# A nanobody against a helical face of a DUF2849 protein

A surface that mixes small hydrophobic side chains with histidines and charged groups sets a binder two tasks at once: it has to cover the nonpolar patches, and it has to offer partners to the polar groups it takes out of water. The site considered here, on a DUF2849 domain-containing protein from Rhodobacterales, is such a surface.

Target sequence: MARKFEPVVISANDLFDGRVIYLTGADEWVPHLNQAELITEEDHAKHRMAHALALSDRAVGVFLAPARPGPDGPVPGHPREAFRANGPSNYFHGKQAEA

Starting nanobody (VHH): EVKLVESGGGLVQPGGSLRLSCAASGFTVSERIMAWYRQTPGKQRDLVADILDSGSTNYGDSVKGRFTISRDNTKNTVYLQMNSLKPEDTAVYYCTAIDVFKATGPRQGYSWGQGTQVTVSS

Backbone model:
């Protein structure tokens, strides 16, 4: 009856511009999922989540998002997270909305 | 309504010990993630130790094996036992309580104490 913790990253939205952001192992919030700390143990995730909340004066809605290891850093662990990582909030700052 | 008061700081020689206390009111310490952070002038606050509501603990790399976080639910108090103190442990030490409850506003659910100075010098 072995339980396996599914890997996660810590994600949020930027307080000012609403962008999807991720927490690195160096305690920096960045817009790129591949730079996030991949967390593979449940207690570590809880400790890191608590740390993210304690230092979070720029992040809204801090949560654990599913992720998987990839060759150039973490990749989305679920299709919804792939959409969030590349979705309109990040797109808004790189392109104008099409009317 | 939530209040955290740190005490127990002071001047100590290298190799010495101190015990910091964080007395809490307005909530029960066993219902929150409790942590100790420290800050030196010109630097960001660093995690020293935390204790989950389950009792699981975590430590910063520089203090592992020397510091111990604990709580006493009957006194609603969290402690940081600091042994084998070094000059680099000199800092203001802060207690914080992190409630993972997320309200509609950002940064809801955490509180900080006022800090207590620890100075390790011969």
């Amino acid at each position: 009856m072995a339980r396996k913790f599914e890997p996660v990253v810590i994600s949020a939205n930027d307080l000012f511009d609403g962008r999807v952001i991720y927490l690195t192992g160096a305690d920096e919030w960045v817009p790129h999922l591949n730079q996030a700390e991949l967390i593979t143990e449940e207690d570590h995730a809880k400790h890191r989540m608590a740390h993210a909340l304690a230092l979070s004066d720029r992040a809204v809605g801090v949560f654990l998002a599913p992720a998987r290891p990839g060759p150039d850093g973490p990749v989305p662990g679920h299709p919804r997270e792939a959409f969030r990582a590349n979705g309109p909030s990040n797109y808004f700052h790189g392109k104008q909305a099409e009317a | 309504e939530v209040k955290l008061v740190e005490s127990g700081g002071g001047l100590v020689q290298p190799g010495g010990s101190l015990r910091l206390s964080c007395a809490a009111s307005g909530f029960t310490v066993s219902e929150r993630i409790m942590a100790w952070y420290r800050q030196t002038p010109g630097k960001q606050r660093d995690l020293v130790a935390d204790i989950l509501d389950s009792g699981s603990t975590n430590y910063g790399d520089s203090v592992k094996g020397r510091f111990t976080i604990s709580r006493d639910n009957t006194k609603n108090t969290v402690y940081l036992q600091m042994n084998s103190l070094k000059p680099e442990d000199t800092a203001v030490y802060y207690c914080t309580a992190i409630d993972v409850f997320k309200a509609t506003g950002p940064r809801q659910g955490y509180s900080w104490g006022q800090g207590t100075q620890v100075t390790v010098s011969s």

All structures and outcomes are computed rather than measured, with each effect judged by comparing predicted interfaces. Numbering runs sequentially along each chain and follows no antibody scheme. Target residues are always labelled as such.

In the starting model, CDR2 meets the polar end of a target helix. D50 hydrogen-bonds to target H47, S56 to target D43, and L52 lies against target K46 and H47. Further along, I33 in CDR1 and I98 in CDR3 cover target A50, while framework Y37 hydrogen-bonds to target H51. Each candidate is made from the best design so far, the working design, and compared with it.

## The helix face and its margins

With T57→R/F101→E, the nanobody is a better predicted binder. Position 57 in CDR2 only grazes target H47 with either side chain, position 101 in CDR3 has no steady partner before or after, and V100 loses its packing against target L53. These contacts do not explain the gain, and neither edit can be credited alone. Both are carried into the working design.

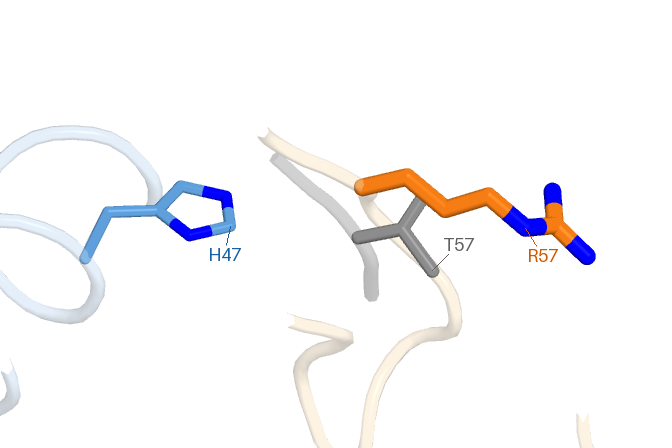
T57→R beside target H47, with the old side chain gray, the new one orange and the target blue. Each close-up shows one of several predicted models, with close polar atoms joined by dashes; the text counts only contacts that most of the models share.

I33→W/S54→N makes the modelled interaction far weaker, and the pair is dropped. I33 had rested against target K46 and A50, with S54 in CDR2 just reaching target D43. The candidate cannot be placed on the target with confidence. Tryptophan may be too large for this spot, or asparagine may disturb the CDR2 turn.

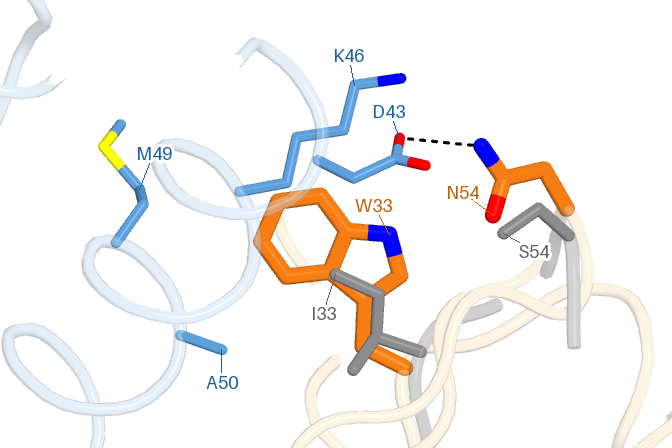
I33→W/S54→N with target D43, K46, M49 and A50.

The modelled interface deteriorates with S56→H/I98→W, so neither edit is kept. In the working design S56 hydrogen-bonds to target H47, whereas histidine merely brushes target D43. W98 extends the contact at target A50 to include M49 and L53, and the binder's Y110 settles onto target A54. Broader hydrophobic coverage may fail to repay a lost hydrogen bond, though the large indole could carry its own cost.

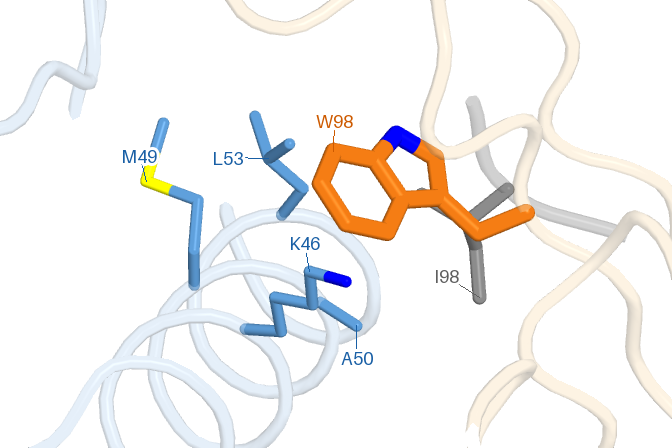
I98→W among target K46, M49, A50 and L53.

L52→R/D53→F gives a much poorer predicted binder and is set aside. L52 had spanned target D43, K46 and H47, with D53 lightly touching target K46; afterwards no reliable binding arrangement emerges. Adding a positive charge and removing a negative one beside a lysine is plausibly unfavorable, as is giving up leucine's compact packing.

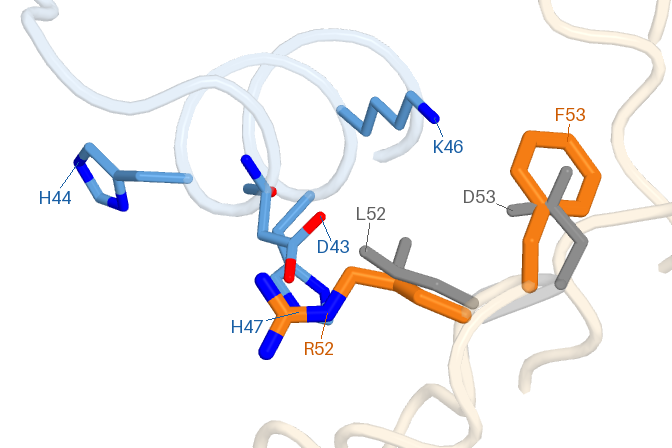
L52→R/D53→F laid onto the earlier pose, near target D43, H44, K46 and H47.

## CDR2 and the outer part of CDR3

After N58→T/G105→V, the modelled interaction is about as strong as before, and the working design stands. Threonine lies against target H47 as asparagine did, so this contact apparently does not require an amide. In CDR3, valine gives up glycine's faint touch on target V62, while elsewhere S56 gains packing against target D43.

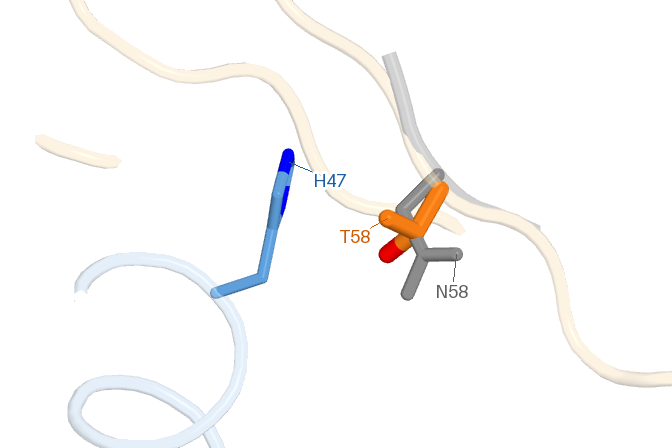
N58→T next to target H47.

N58→L/A103→Y causes the modelled interface to deteriorate sharply and is not retained. N58 had packed against target H47, and A103 had skimmed target M49, L53 and F63. With no dependable pose for the candidate, the cause has to be inferred: a tyrosine ring may not fit where a methyl group sat, although leucine at 58 could also contribute.

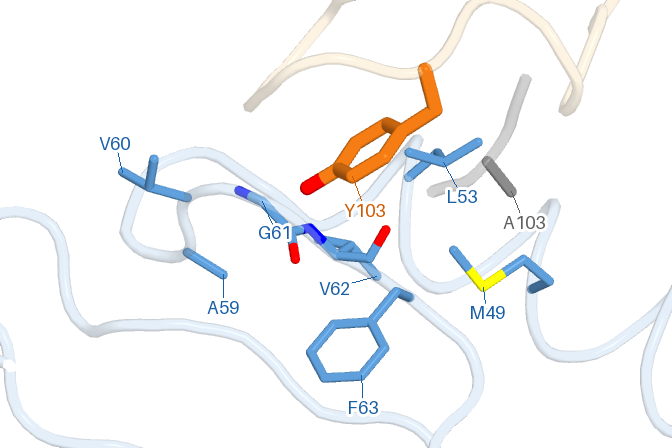
A103→Y superimposed on the earlier pose, with target residues including M49, L53 and F63.

R57→I/R107→N leaves predicted binding essentially unchanged and is not adopted. Isoleucine grazes target H47 just as arginine did. N107 loses the arginine's marginal contacts with target S56 and D57, and the binder's S56 picks up packing on target D43. Neither positive charge appears essential in this setting.

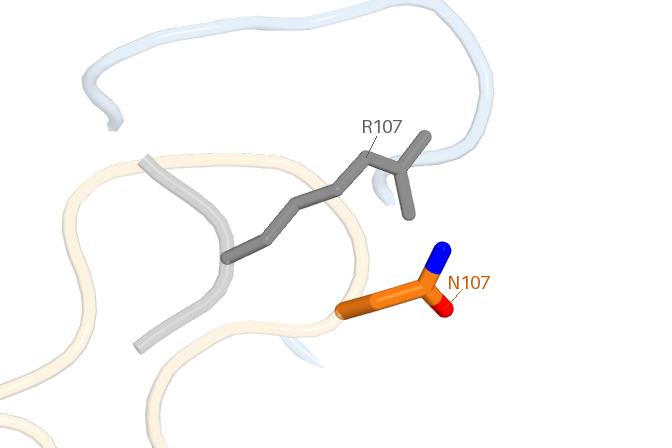
R107→N with the old binder laid onto the new pose and no target residue near enough to draw.

The candidate carrying I33→D/A103→Y is a far poorer predicted binder and is discarded. It has no convincing placement, so nothing can be said of its new contacts. Aspartate puts a charge where isoleucine covered target K46 and A50, which could be costly to bury, and tyrosine again replaces the alanine near target M49, L53 and F63. Two large losses sharing Y103 cast suspicion on it without isolating it.

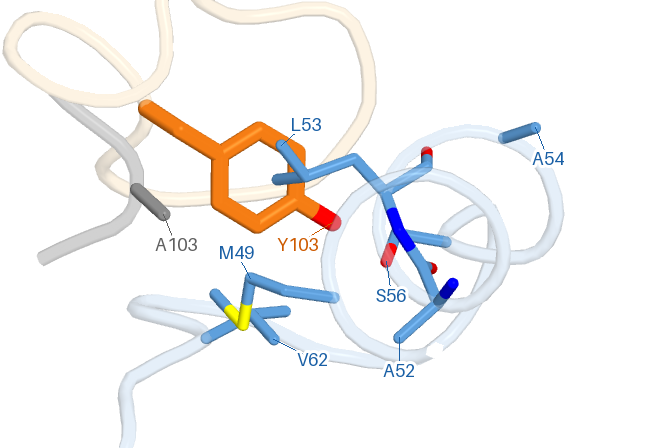
A103→Y laid onto the earlier pose, with target residues including M49, L53 and V62.

## Around target D43, K46 and H47

With L52→S/R57→H, the modelled interaction gets much weaker, and the working design is unchanged. The model no longer settles on a trustworthy complex. Serine is too short to reproduce leucine's reach across target D43, K46 and H47. Since R57 only skirts target H47 and isoleucine was tolerated there, the loss of leucine is the likelier cause.

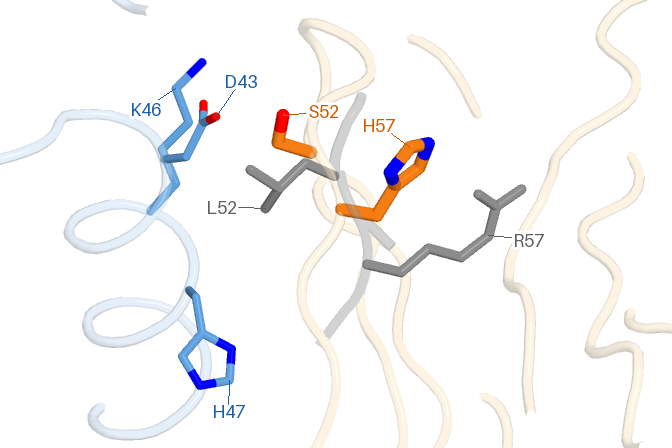
L52→S/R57→H with target D43, K46 and H47.

L52→W/S56→R is expected to hurt binding severely and goes no further. It replaces both the leucine lying across the helix and the serine hydrogen-bonded to target H47, and the resulting pose is uncertain. Both new side chains are much larger, so crowding between CDR2 and the helix is a reasonable inference.

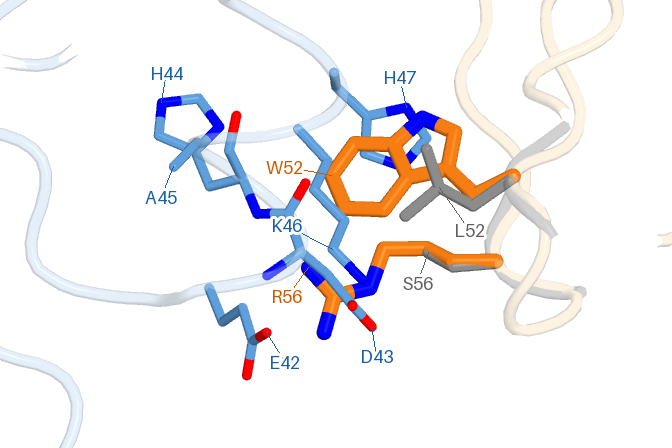
L52→W/S56→R overlaid on the earlier pose, along target residues E42 to H47.

For A103→S/R107→K, the modelled interface holds roughly level, and the edits are not taken up. Serine packs against target L53, where alanine had made several glancing contacts. Lysine keeps the charge at 107 but loses the light touch on target S56 and D57, and the binder's S56 again gains contact with target D43. Position 103 seems able to accept a small polar group.

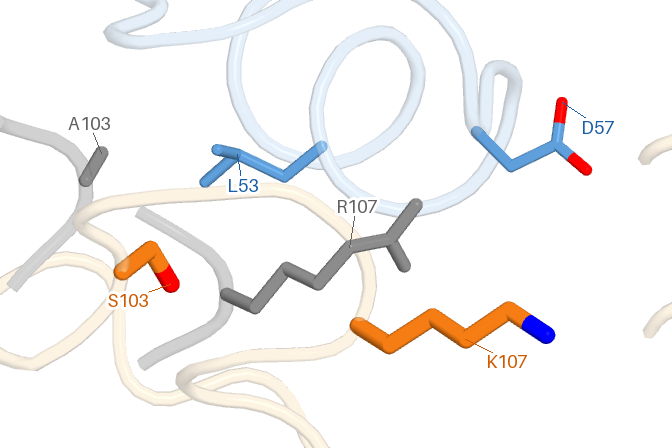
A103→S/R107→K near target L53 and D57, with the old binder laid onto the new pose.

A much poorer predicted binder results from L52→H/D53→E, which is rejected. No secure pose remains to show what becomes of the contacts with target D43, K46 and H47. Glutamate preserves the charge at 53, which points tentatively to histidine as the problem. Arginine, serine, tryptophan and histidine at 52 have all accompanied large losses, suggesting a need for leucine's shape and nonpolar surface, although each came with a second edit.

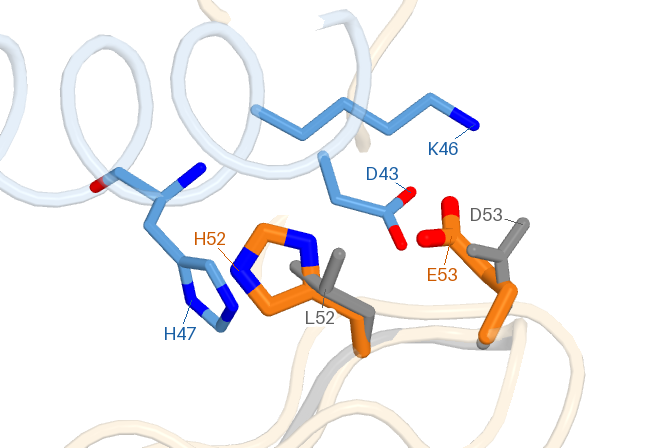
L52→H/D53→E placed on the earlier pose, beside target D43, K46 and H47.

## CDR3 and the neighboring loops

V100→G/T104→G weakens the modelled interaction and is left behind. V100 had packed against target M49, but glycine only brushes target L53. G104 comes just within reach of target G61, where threonine had no steady contact. The nanobody shifts, and I33 loses its packing on target K46. Removing a hydrophobic contact while making the loop more flexible could account for the decline.

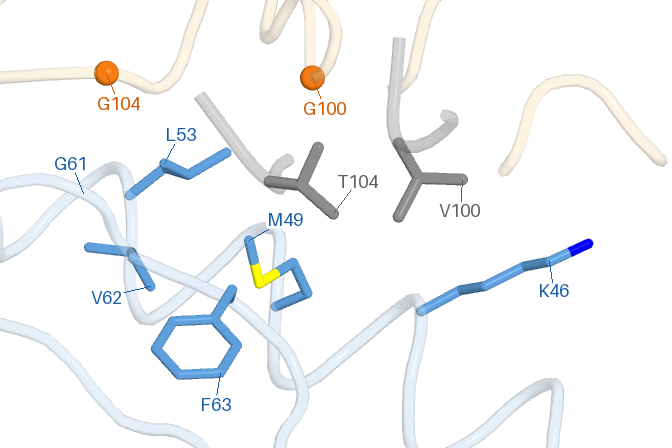
V100→G/T104→G with target residues including M49, L53 and G61.

I33→Y/P106→N is expected neither to help nor to hurt appreciably, so the working design stays. Tyrosine covers target K46 and A50 as isoleucine did, and framework L47 gains contact with target H51. Asparagine loses proline's slight contacts with target G60-region residues V60 and G61. An aromatic ring can evidently fit at 33, which cautions against blaming bulk alone for the earlier tryptophan result.

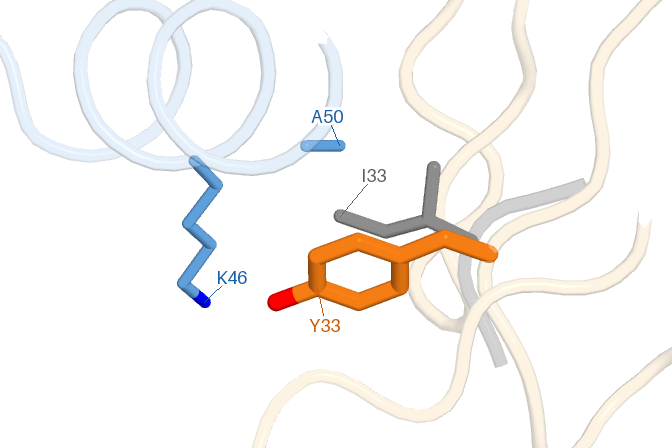
I33→Y against target K46 and A50.

R57→T/A103→V yields a poorer predicted binder and is not kept. Threonine, the starting residue at 57, grazes target H47 as arginine does, while valine trades alanine's light contacts for packing on target L53. The contacts offer no clear reason for the loss. Returning to threonine may undo part of the earlier gain, or a branched side chain may suit 103 less well than alanine or serine.

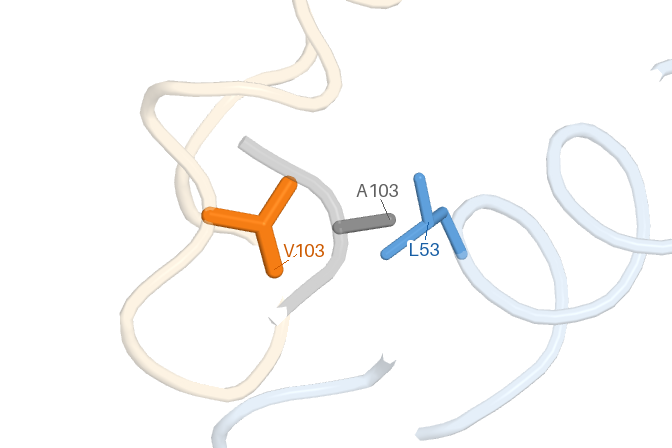
A103→V beside target L53, with the old binder superimposed on the new pose.

With G105→P/P106→E, the modelled interface improves greatly, and both edits enter the working design. G105 had only skimmed target V62, and P106 target V60 and G61. Now P105 packs against target F63 and R84, and E106 forms a salt bridge with target R80. Proline offers a nonpolar ring and restricts the backbone, which may help present the carboxylate to the arginine, but the two contributions cannot be separated.

The pose shifts as well. Y37 leaves target H51 to hydrogen-bond with the backbone of target A50 and lie against target L53. Framework Q44 gains a hydrogen bond to the backbone of target L55, and I33 loses its packing on target A50. Some of the gain may therefore arise well away from the edits.

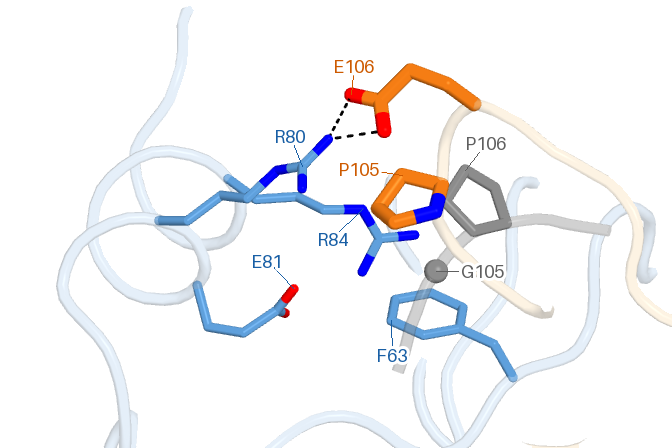
G105→P/P106→E with target F63, R80, E81 and R84, the old binder laid onto the new pose.

## Polar contacts on the flanks

D50→E/S54→Y makes the modelled interaction far weaker than in this new working design, and is dropped. D50 had hydrogen-bonded to target H47 and packed on target A50, while S54 had hydrogen-bonded to target D43. The candidate has no well-defined pose. Both replacements can still form hydrogen bonds, so their extra length may be what fits poorly this close to the helix.

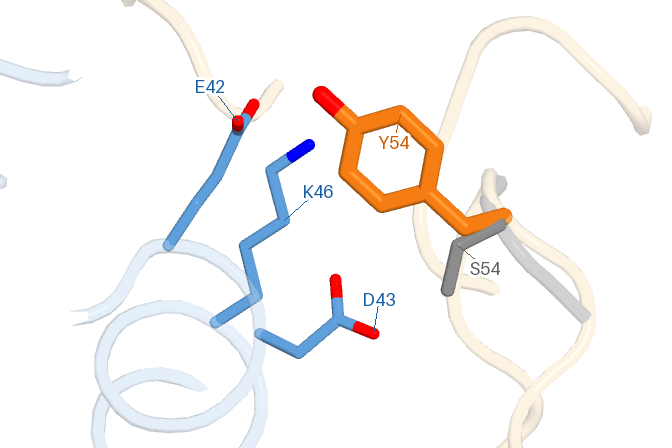
S54→Y laid onto the earlier pose, near target E42, D43 and K46.

On making S54→I/E106→Y, the modelled interface deteriorates badly, and the working design is retained. Isoleucine lacks the hydroxyl that bonded to target D43, and tyrosine lacks the charge that paired with target R80. The model finds no reliable placement, plausibly because two separate polar anchors go at once, though their shares of the loss are unknown.

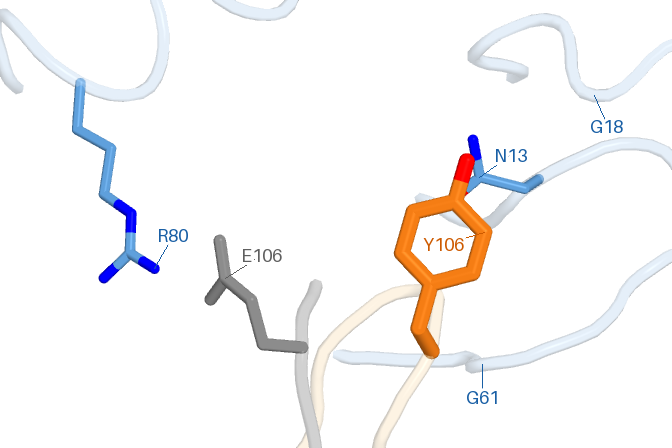
E106→Y overlaid on the earlier pose, with target N13, G18, G61 and R80.

## The interface as a whole

The best design of the series carries T57→R/F101→E/G105→P/P106→E. It is a far better predicted binder than the start, although confidence in its modelled interface is only moderate.

Final sequence: EVKLVESGGGLVQPGGSLRLSCAASGFTVSERIMAWYRQTPGKQRDLVADILDSGSRNYGDSVKGRFTISRDNTKNTVYLQMNSLKPEDTAVYYCTAIDVEKATPERQGYSWGQGTQVTVSS

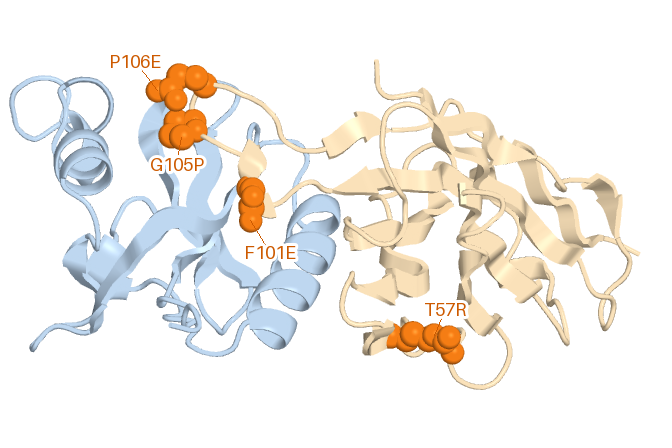
The whole final complex, with the target pale blue, the binder pale orange and side chains that differ from the start as orange spheres.

At the polar end of the helix, the predictions favor a compact CDR2. L52 lies across target D43, K46 and H47, surrounded by short polar side chains: D50 and S56 hydrogen-bond to target H47, S54 to target D43, and D53 forms a salt bridge with target K46. Further along, they favor nonpolar cover, with I98 on target M49, A50 and L53, supported by framework L47 and W112. Y37 and Q44 add hydrogen bonds to the target backbone.

Beyond the helix, the favored CDR3 sets a proline at 105 against target F63 and R84 and an acidic side chain at 106 opposite target R80. V100 covers target L64, a small residue at 103 meets target F63, and Y110 hydrogen-bonds to the backbone of target G61 and V62. Before the pose shifted, there was room for tyrosine at 33, threonine at 58, and asparagine or lysine at 107.

Because the edits came in pairs, the cautions are inferences. The predictions argue against replacing L52, enlarging the short hydrogen-bonding residues at 50, 54 and 56, putting a large ring at 103, loosening CDR3 with extra glycines, or giving up the acid at 106 once it pairs with target R80.